User: Which surface of the target does this binder cover? The target is the bacterial enzyme [ribosomal protein bS18]-alanine N-acetyltransferase, and the design is a 74-residue minibinder.

Target: MSLEESLLFREATVADLKSIMNVENAAFTVPWTEAAFRNEFIINQYAYYLLAVHEEQVVGYAGVWLVLDEGHITNIAIHPDYQGNHYGEALLREMIRVAKERGIVRMTLEVRVSNDVAQGLYKKLGFQDGAIRKNYYPDTKEDALVMWVDL

Starting binder: QRRDYVEYQNVFEIESDSDDEEEIERLAEENIDRIKEENGLEGQDADYEIRRRGTTYYVLVHIYRSPDDDDDDQ

The two are predicted to dock like this:
């Protein structure tokens, strides 16, 4: 059985906050704070977060804001110990499937213009190039490519 | 995609019959300024996007902490 075949998905709630922070702290040098995620679960009624679970371990998460009939992907993260198993692709495919069930007809995201690998993944999933947002990323002032897909 | 240095993010609503985009942007920015005060983020950068249906405006907001401030994991 491949690792992809054993991967399960479920909706995240505030009860998953510790598991999400474990992934976040391992995956990023500059993690979002616990408070930022708590706000997503407690205050932001438009946020929807999905967990990737392997053998009862949360190994990744993806977030989206579902506003009207459009989805804006906030982040996708896979714990470094589980990267290289196509889990990020599987998680994004599941997010798109859930968004369709919720009546979403278009999804968007931002990606660094220099991130050819992520852009390639998004194109594989049907995303197309859209607008450029100048100086979007605070650390480098790098531009973002907005990508979009009709569902 | 992942935006680093995010300290606060939310989607909030503004109810208004106005079609004046400048007025709606002013209201959004006033709300964001209040959010900054409440969260200790005065003077920090924010980005927002506005979407509309009828008289409801949806403000999608990110507020950042300066990279220098966020380098405290040392």
């Amino acid at each position: 059985m491949s690792l992809e075949e054993s991967l399960l998905f479920r909706e995240a709630t505030v009860a998953d906050l510790k598991s999400i922070m474990n992934v976040e702290n391992a995956a990023f040098t500059v993690p979002w704070t616990e408070a930022a995620f708590r706000n997503e679960f407690i205050i932001n009624q438009y946020a929807y977060y999905l967990l990737a679970v392997h053998e009862e371990q949360v190994v990744g998460y993806a977030g989206v804001w579902l506003v009207l009939d459009e989805g804006h992907i906030t982040n996708i993260a896979i714990h470094p110990d589980y990267q290289g198993n196509h889990y990020g692709e599987a998680l994004l495919r599941e997010m798109i499937r859930v968004a369709k069930e919720r009546g979403i007809v278009r999804m968007t995201l931002e990606v660094r213009v220099s991130n050819d690998v992520a852009q390639g993944l998004y194109k594989k999933l049907g995303f197309q190039d859209g607008a450029i947002r100048k100086n979007y990323y605070p650390d480098t002032k790098e531009d973002a490519l907005v990508m979009w897909v009709d569902l | 995609q992942r935006r680093d240095y995010v300290e606060y993010q939310n989607v909030f609503e503004i109810e208004s019959d106005s079609d004046d985009e400048e007025e709606i942007e002013r209201l959004a920015e006033e709300n964001i300024d209040r959010i900054k005060e409440e969260n200790g983020l005065e003077g920090q950068d924010a980005d927002y996007e506005i979407r509309r249906r009828g008289t409801t405006y949806y403000v999608l907001v990110h507020i950042y902490r300066s990279p220098d401030d966020d380098d405290d994991d040392q």

Model: It covers a patch of loops, strands and helices. The binder's N-terminal loop lies among the target's Glu24, Phe28, Trp32 and Tyr136, while its three strands cover the target's Tyr46, Trp65, Val67 and Leu68. All structures and binding effects here are computed, not measured. Each mutant is compared with the baseline, the best design so far.

User: How's binding affected by Arg2Trp?

Model: Negatively, the predictions say. In the binder's opening loop, Arg2 forms a salt bridge with the target's Glu24, hydrogen-bonds to its Val30 backbone and rests against its Phe28, Trp32 and Asn75. Tryptophan cannot supply the charge, which may matter, but its placement is too uncertain to interpret.

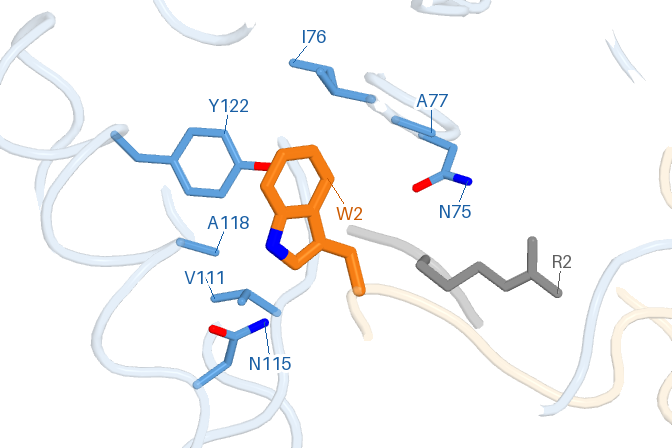
Arg2Trp near the target's Asn75, Ile76 and Tyr122, with the old side chain gray, the new one orange and target residues blue. Here and below, any dashes link polar atoms that lie close in one sampled model; the text counts only contacts that most of the models share.

User: Is Arg3Gln/Asp73Glu harmful or helpful?

Model: Harmful, apparently, in the model. Arg3 hydrogen-bonds to the target's Tyr136 and lies against it. Glutamine stays there but bonds to that residue's backbone and lacks the positive charge. Binder position 73 makes no lasting contact either way, so position 3 is the likelier cause, though it isn't isolated.

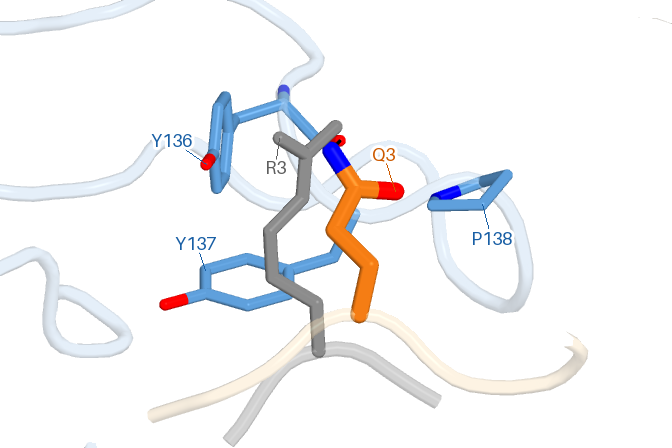
Arg3Gln beside the target's Tyr136, Tyr137 and Pro138.

User: Does Gln9Lys/Asp45Ser sacrifice binding strength?

Model: Yes, predicted strength is sacrificed. Gln9, on the first strand, nestles among the target's Trp32, Glu40 and Trp65, while the binder's Asp45 has no stable contact. Burying lysine's charge between aromatic rings could be costly, but neither new residue is reliably placed.

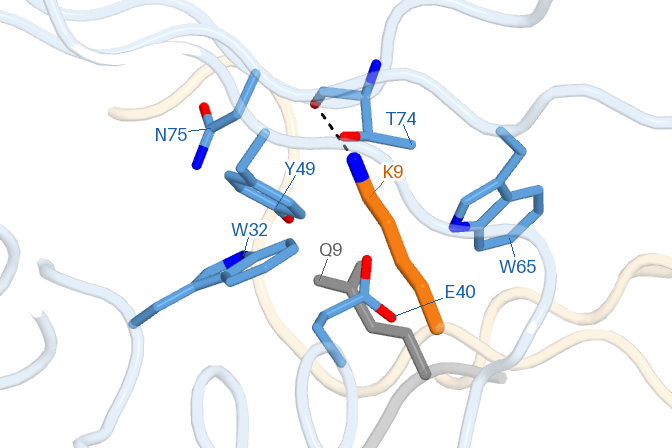
Gln9Lys among the target's Trp32, Glu40 and Trp65.

User: Is Arg51Ser expected to be affinity-enhancing or affinity-reducing?

Model: Expected to be neither, so the baseline stays. Arg51, on the second strand, pairs with the target's Glu70, whereas serine only grazes the target's Leu68. That salt bridge may be dispensable, or offset by new contacts from the binder's Gln9 and Leu60 to the target's Glu40 and His72, respectively.

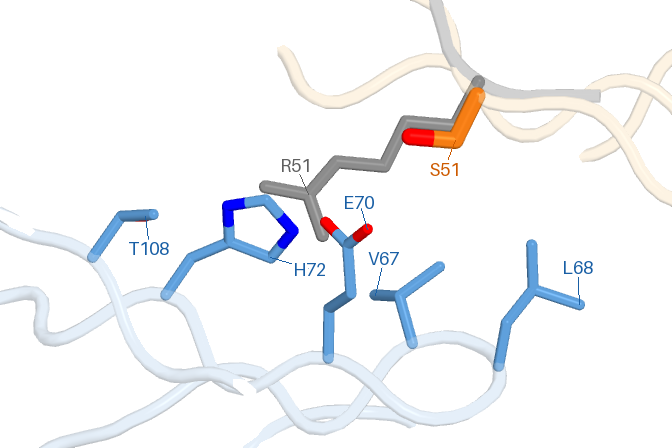
Arg51Ser near the target's Leu68 and Glu70.

User: Imagine the baseline with only Leu60Arg. How would its affinity compare?

Model: Its predicted affinity is lower. Leu60, on the third strand, sits against the target's Trp65. Arginine keeps that contact and adds a hydrogen bond to the target's His72 and a salt bridge to its Glu110. However, it also approaches the target's Arg133, and repulsion or partial burial of the charge may outweigh those gains.

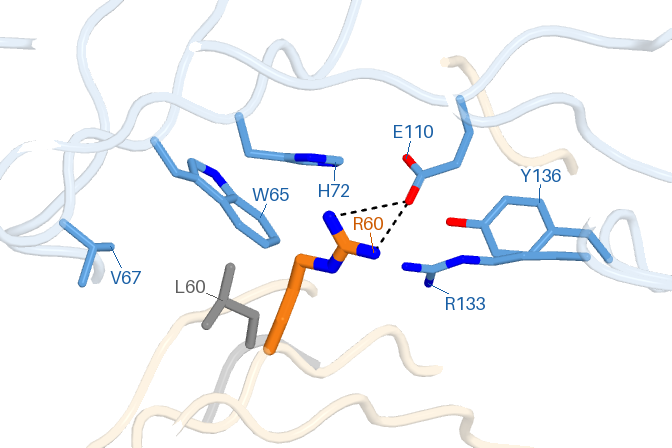
Leu60Arg with the target's Trp65, His72, Glu110 and Arg133.

User: Could Glu7Asp give the binder a tighter hold?

Model: Yes, a tighter hold is predicted, and this becomes the baseline. Both acids only brush the target's Thr33 and Ala36, so the effect seems indirect. The shorter side chain may help its neighbours settle: the binder's Arg3 gains contacts with the target's Tyr136 backbone and Pro138, and Gln9 hydrogen-bonds to the target's Glu40. The binder's Asp4 loses its salt bridge to the target's Arg112.

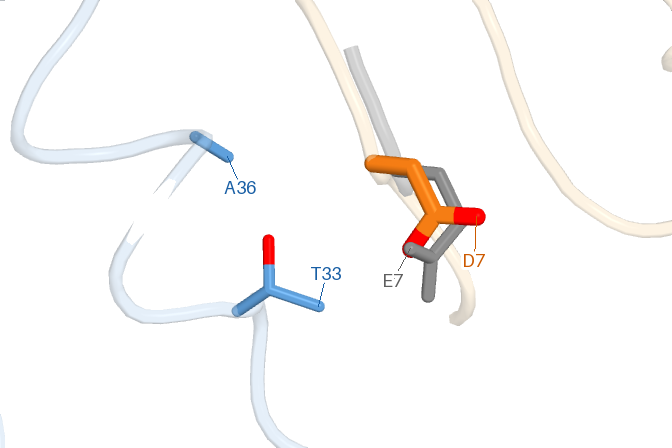
Glu7Asp beside the target's Thr33 and Ala36.

User: How's binding affected by Leu60Trp?

Model: Negatively, by prediction. Tryptophan touches the target's Val67 as well as its Trp65, but the bulky ring may displace neighbours. The binder's Gln9 loses a hydrogen bond to the target's Tyr49, Val11 leaves the target's Asn44, and Arg51 nears the target's similarly charged Arg133.

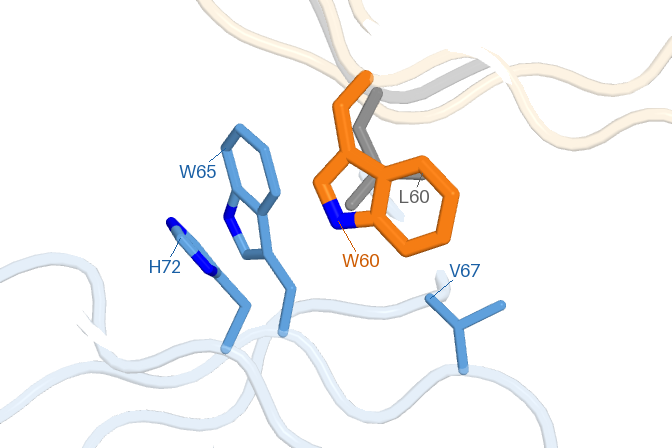
Leu60Trp with the target's Trp65, Val67 and His72.

User: Is Gln9Met/Val61Leu harmful or helpful?

Model: Helpful, the model suggests, and both changes join Asp7 in the baseline. Methionine gives up glutamine's hydrogen bonds, keeps contact with the target's Trp32, Glu40 and Trp65, and adds its Ala36. A flexible, nonpolar chain plausibly suits those tryptophans. Binder position 61 only skims the target's Trp65 either way, but could affect the fold, so the credit can't be divided.

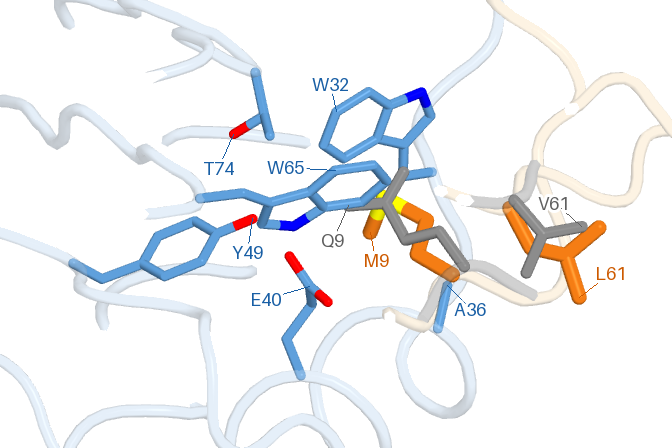
Gln9Met/Val61Leu with the target's Trp32, Ala36, Glu40 and Trp65.

User: Does Asp7His sacrifice binding strength?

Model: Yes, a great deal of predicted strength is lost. Histidine presses on the target's Thr33, which aspartate hardly reaches, and the binder's Arg3 loses the target's Pro138. Since aspartate also beats glutamate, a short acid may best suit the local backbone, though the contacts don't explain so large a drop.

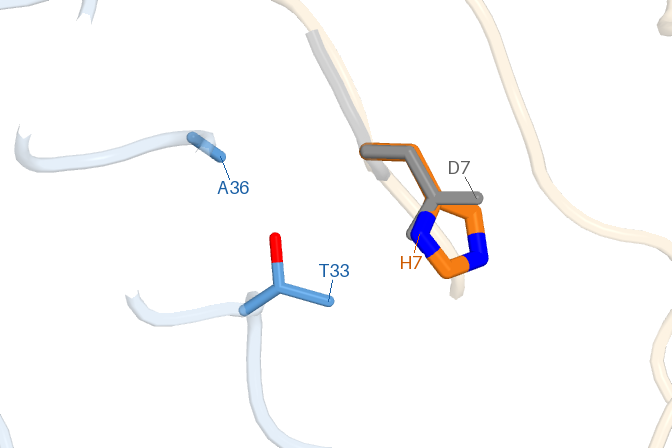
Asp7His beside the target's Thr33 and Ala36.

User: Is Asp4Pro expected to enhance or reduce affinity?

Model: Expected to reduce it. Proline keeps the loop's contact with the target's Val30 and removes a like-charge encounter with its Asp139. Yet the binder's Arg3 and Pro67 both lose the target's Pro138, and Pro67 also loses its Asp139. Proline's rigidity may bend the loop unfavorably.

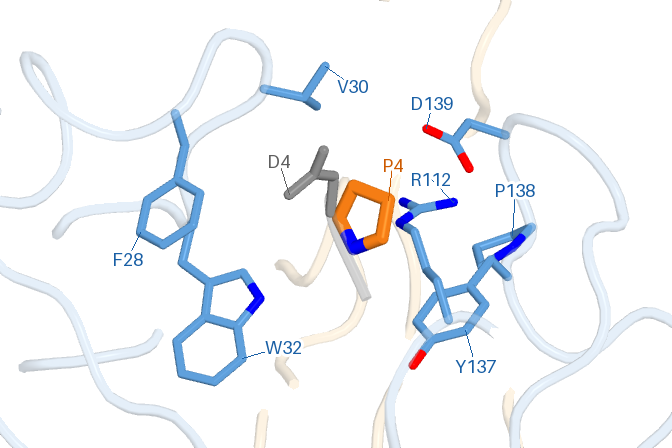
Asp4Pro near the target's Val30, Pro138 and Asp139.

User: Imagine a version differing only by Gln1Tyr/Leu61Val. How would its affinity compare?

Model: Its modelled affinity is far lower. Tyrosine keeps Gln1's backbone bonds to the target's Glu110 and Tyr137, but trades the hydrogen bond to its Asn115 and contact with its Arg112 for packing against its Ile76, Ala118 and Tyr122. Binder position 61 remains marginal to the interface. Either the redirected terminus or the return to valine could be responsible.

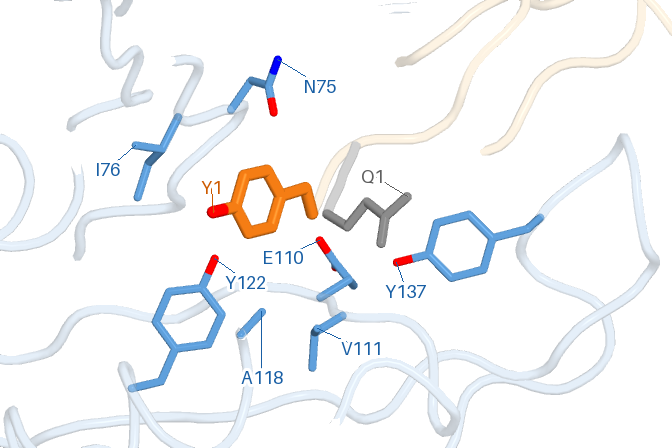
Gln1Tyr near the target's Ile76, Ala118 and Tyr122.

User: Could Arg2Asp/Arg3His tighten the hold?

Model: No, a much looser hold is predicted. Asp2 abandons arginine's site by the target's Glu24, and His3 moves in, hydrogen-bonding to the target's Glu24, Trp32 and Asn75 while leaving its Tyr136. The loop apparently slips out of register, plausibly because one acid repels the other and histidine cannot replace the salt bridge.

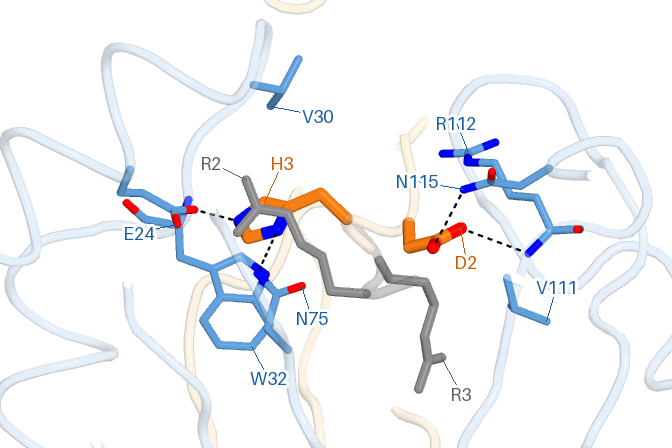
Arg2Asp/Arg3His with the target's Glu24, Trp32, Asn75 and Arg112.

User: How's binding affected by Arg3His/Asn10Gly?

Model: Negatively, as computed. His3 stays by the target's Tyr136 and Pro138 but no longer reaches its Tyr137. On the first strand, glycine gives up Asn10's packing against the target's Asn44. This pair alone can't show which loss matters.

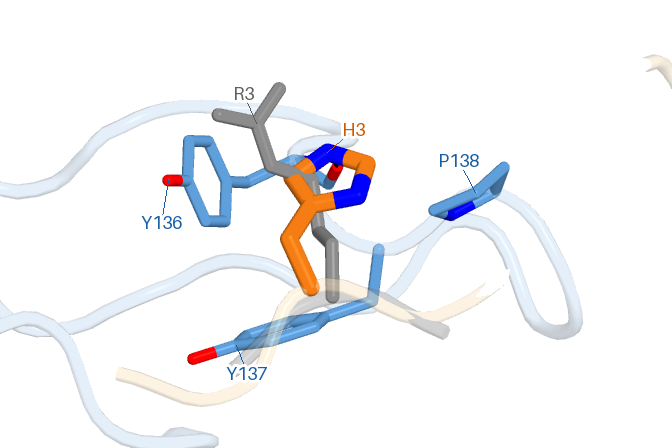
Arg3His beside the target's Tyr136, Tyr137 and Pro138.

User: Is Arg3His alone harmful or helpful?

Model: Harmful, according to the prediction. Histidine keeps the backbone bond to the target's Trp32 and still touches its Tyr136, but loses the hydrogen bond to that tyrosine and the contacts with its Tyr137 and Pro138. Arginine's reach and charge seem useful along this target loop, which fits the glutamine result too.

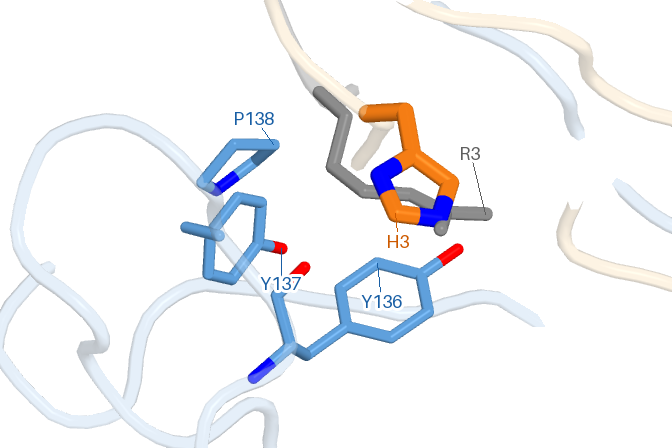
Arg3His on its own, with the target's Tyr136, Tyr137 and Pro138.

User: Does Leu60Ile sacrifice binding strength?

Model: Yes, predicted strength falls sharply. In this baseline, Leu60 touches the target's Trp65, Val67 and His72, while isoleucine keeps only the tryptophan. Branching nearer the backbone probably spoils the fit. With arginine and tryptophan also faring worse, leucine's shape seems to matter beyond its hydrophobicity.

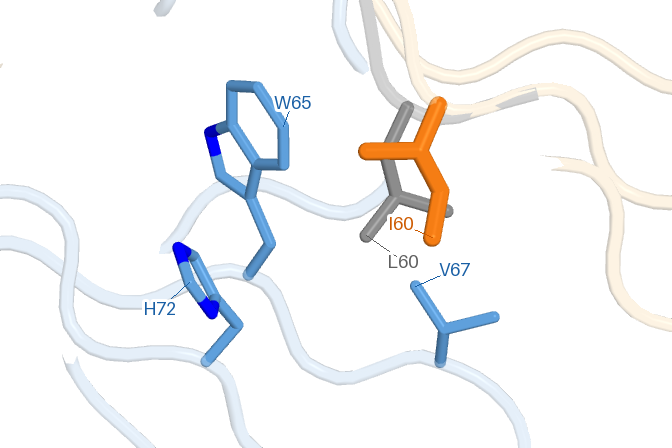
Leu60Ile with the target's Trp65, Val67 and His72.

User: Is Asn10Gly alone expected to enhance or reduce affinity?

Model: Expected to do neither, and it isn't kept. Glycine leaves only glancing contacts with the target's Asn44 and nearby residues, so asparagine's packing seems to add little. That points to Arg3His as the cause of the Arg3His/Asn10Gly decline.

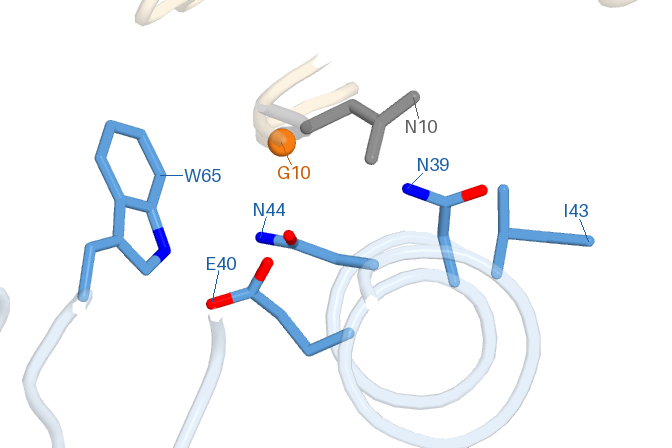
Asn10Gly near the target's Asn39, Glu40 and Asn44.

User: Imagine the baseline with Glu49Asp/His62Lys. How would its affinity compare?

Model: Predicted affinity is roughly unchanged, so the baseline stands. On the second strand, Asp49 keeps the salt bridge to the target's Arg133, losing some packing but avoiding the target's like-charged Glu110. On the third, Lys62 lies against the target's Trp65 as histidine does. Both main roles survive, though the binder's Arg3 loses a hydrogen bond to the target's Tyr136.

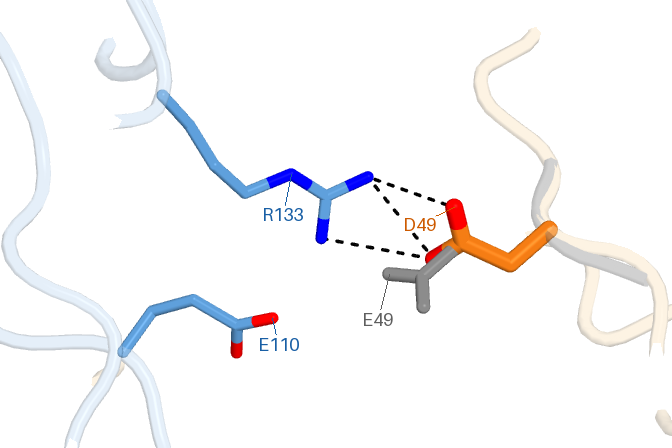
Glu49Asp with the target's Glu110 and Arg133.

User: Could Tyr8Leu/Asp47Ser give a tighter hold?

Model: No, the modelled hold stays similar, and neither change is kept. Leucine rests on the target's Asn39 just as Tyr8 does, suggesting the aromatic ring is unnecessary. Ser47 loses only aspartate's faint contact with the target's Tyr136.

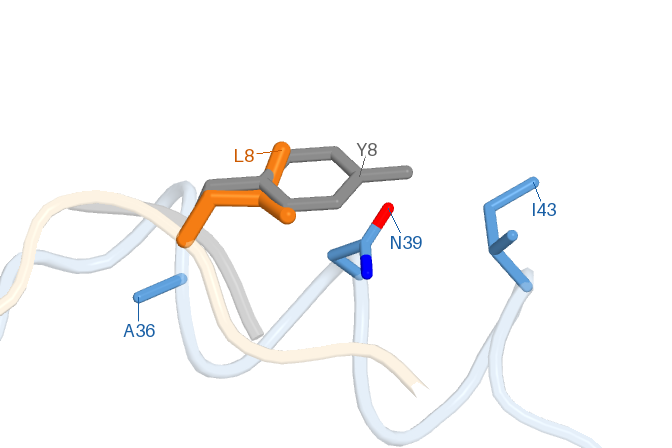
Tyr8Leu near the target's Ala36, Asn39 and Ile43.

User: How's binding affected by Arg2Ala?

Model: Negatively, in the prediction. Alanine touches the target's Thr74 and forms a backbone hydrogen bond with it, but loses the salt bridge to its Glu24 and the packing on its Phe28, Trp32 and Asn75. Together with the tryptophan and aspartate mutants, this suggests the site favors a long, positive side chain.

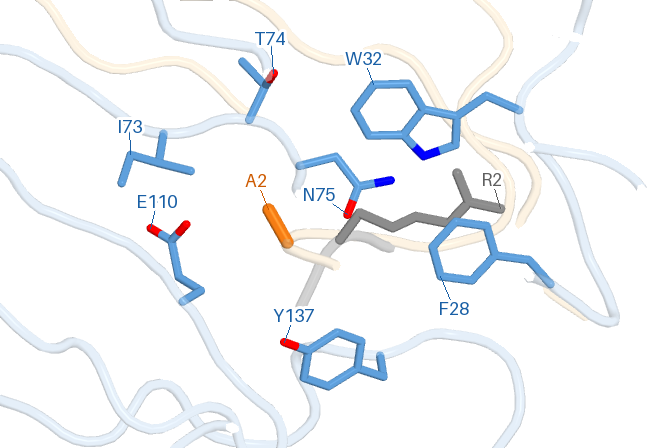
Arg2Ala near the target's Phe28, Trp32 and Thr74.

User: Which design is best overall?

Model: The one carrying Glu7Asp/Gln9Met/Val61Leu. It is predicted to bind far better than the start, with a confidently modelled interface.

Final binder: QRRDYVDYMNVFEIESDSDDEEEIERLAEENIDRIKEENGLEGQDADYEIRRRGTTYYVLLHIYRSPDDDDDDQ

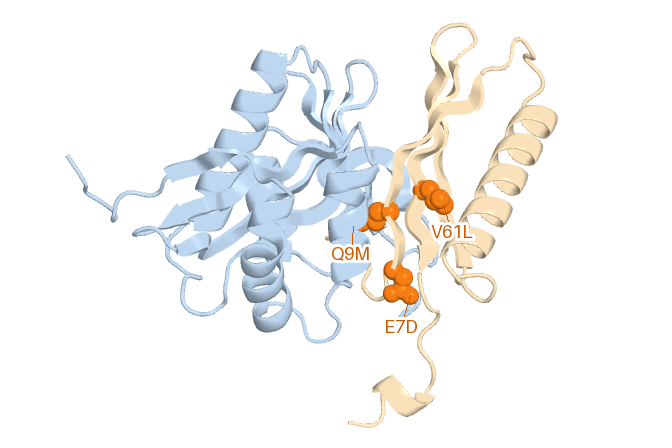
The final complex, with the target pale blue, the binder pale orange and the side chains that differ from the start as orange spheres.

User: What does this target want from a binder?

Model: The predictions favor two arginines in the opening loop: Arg2 pairing with the target's Glu24 beside its aromatic rings, and Arg3 stretching along its Tyr136 to Pro138. On the strands, they favor a short acid at binder position 7 and leucine at 60, against the target's Trp65, Val67 and His72. They also favor Met9, between the target's tryptophans, together with Leu61, and Gln1 is worth retaining, though none of these three is changed alone.

The binder's Val11, Glu13 and Tyr58 cover the target's Tyr46 region but are never varied. Binder positions 8, 10, 47, 49, 51 and 62 tolerate the changes tried, some only as pairs.

The predictions argue against replacing either loop arginine, proline at 4, histidine at 7, and charged, bulky or beta-branched residues at 60. Nor does an extra salt bridge guarantee a gain: the one from the binder's Asp4 to the target's Arg112 returns in several mutants predicted to bind worse.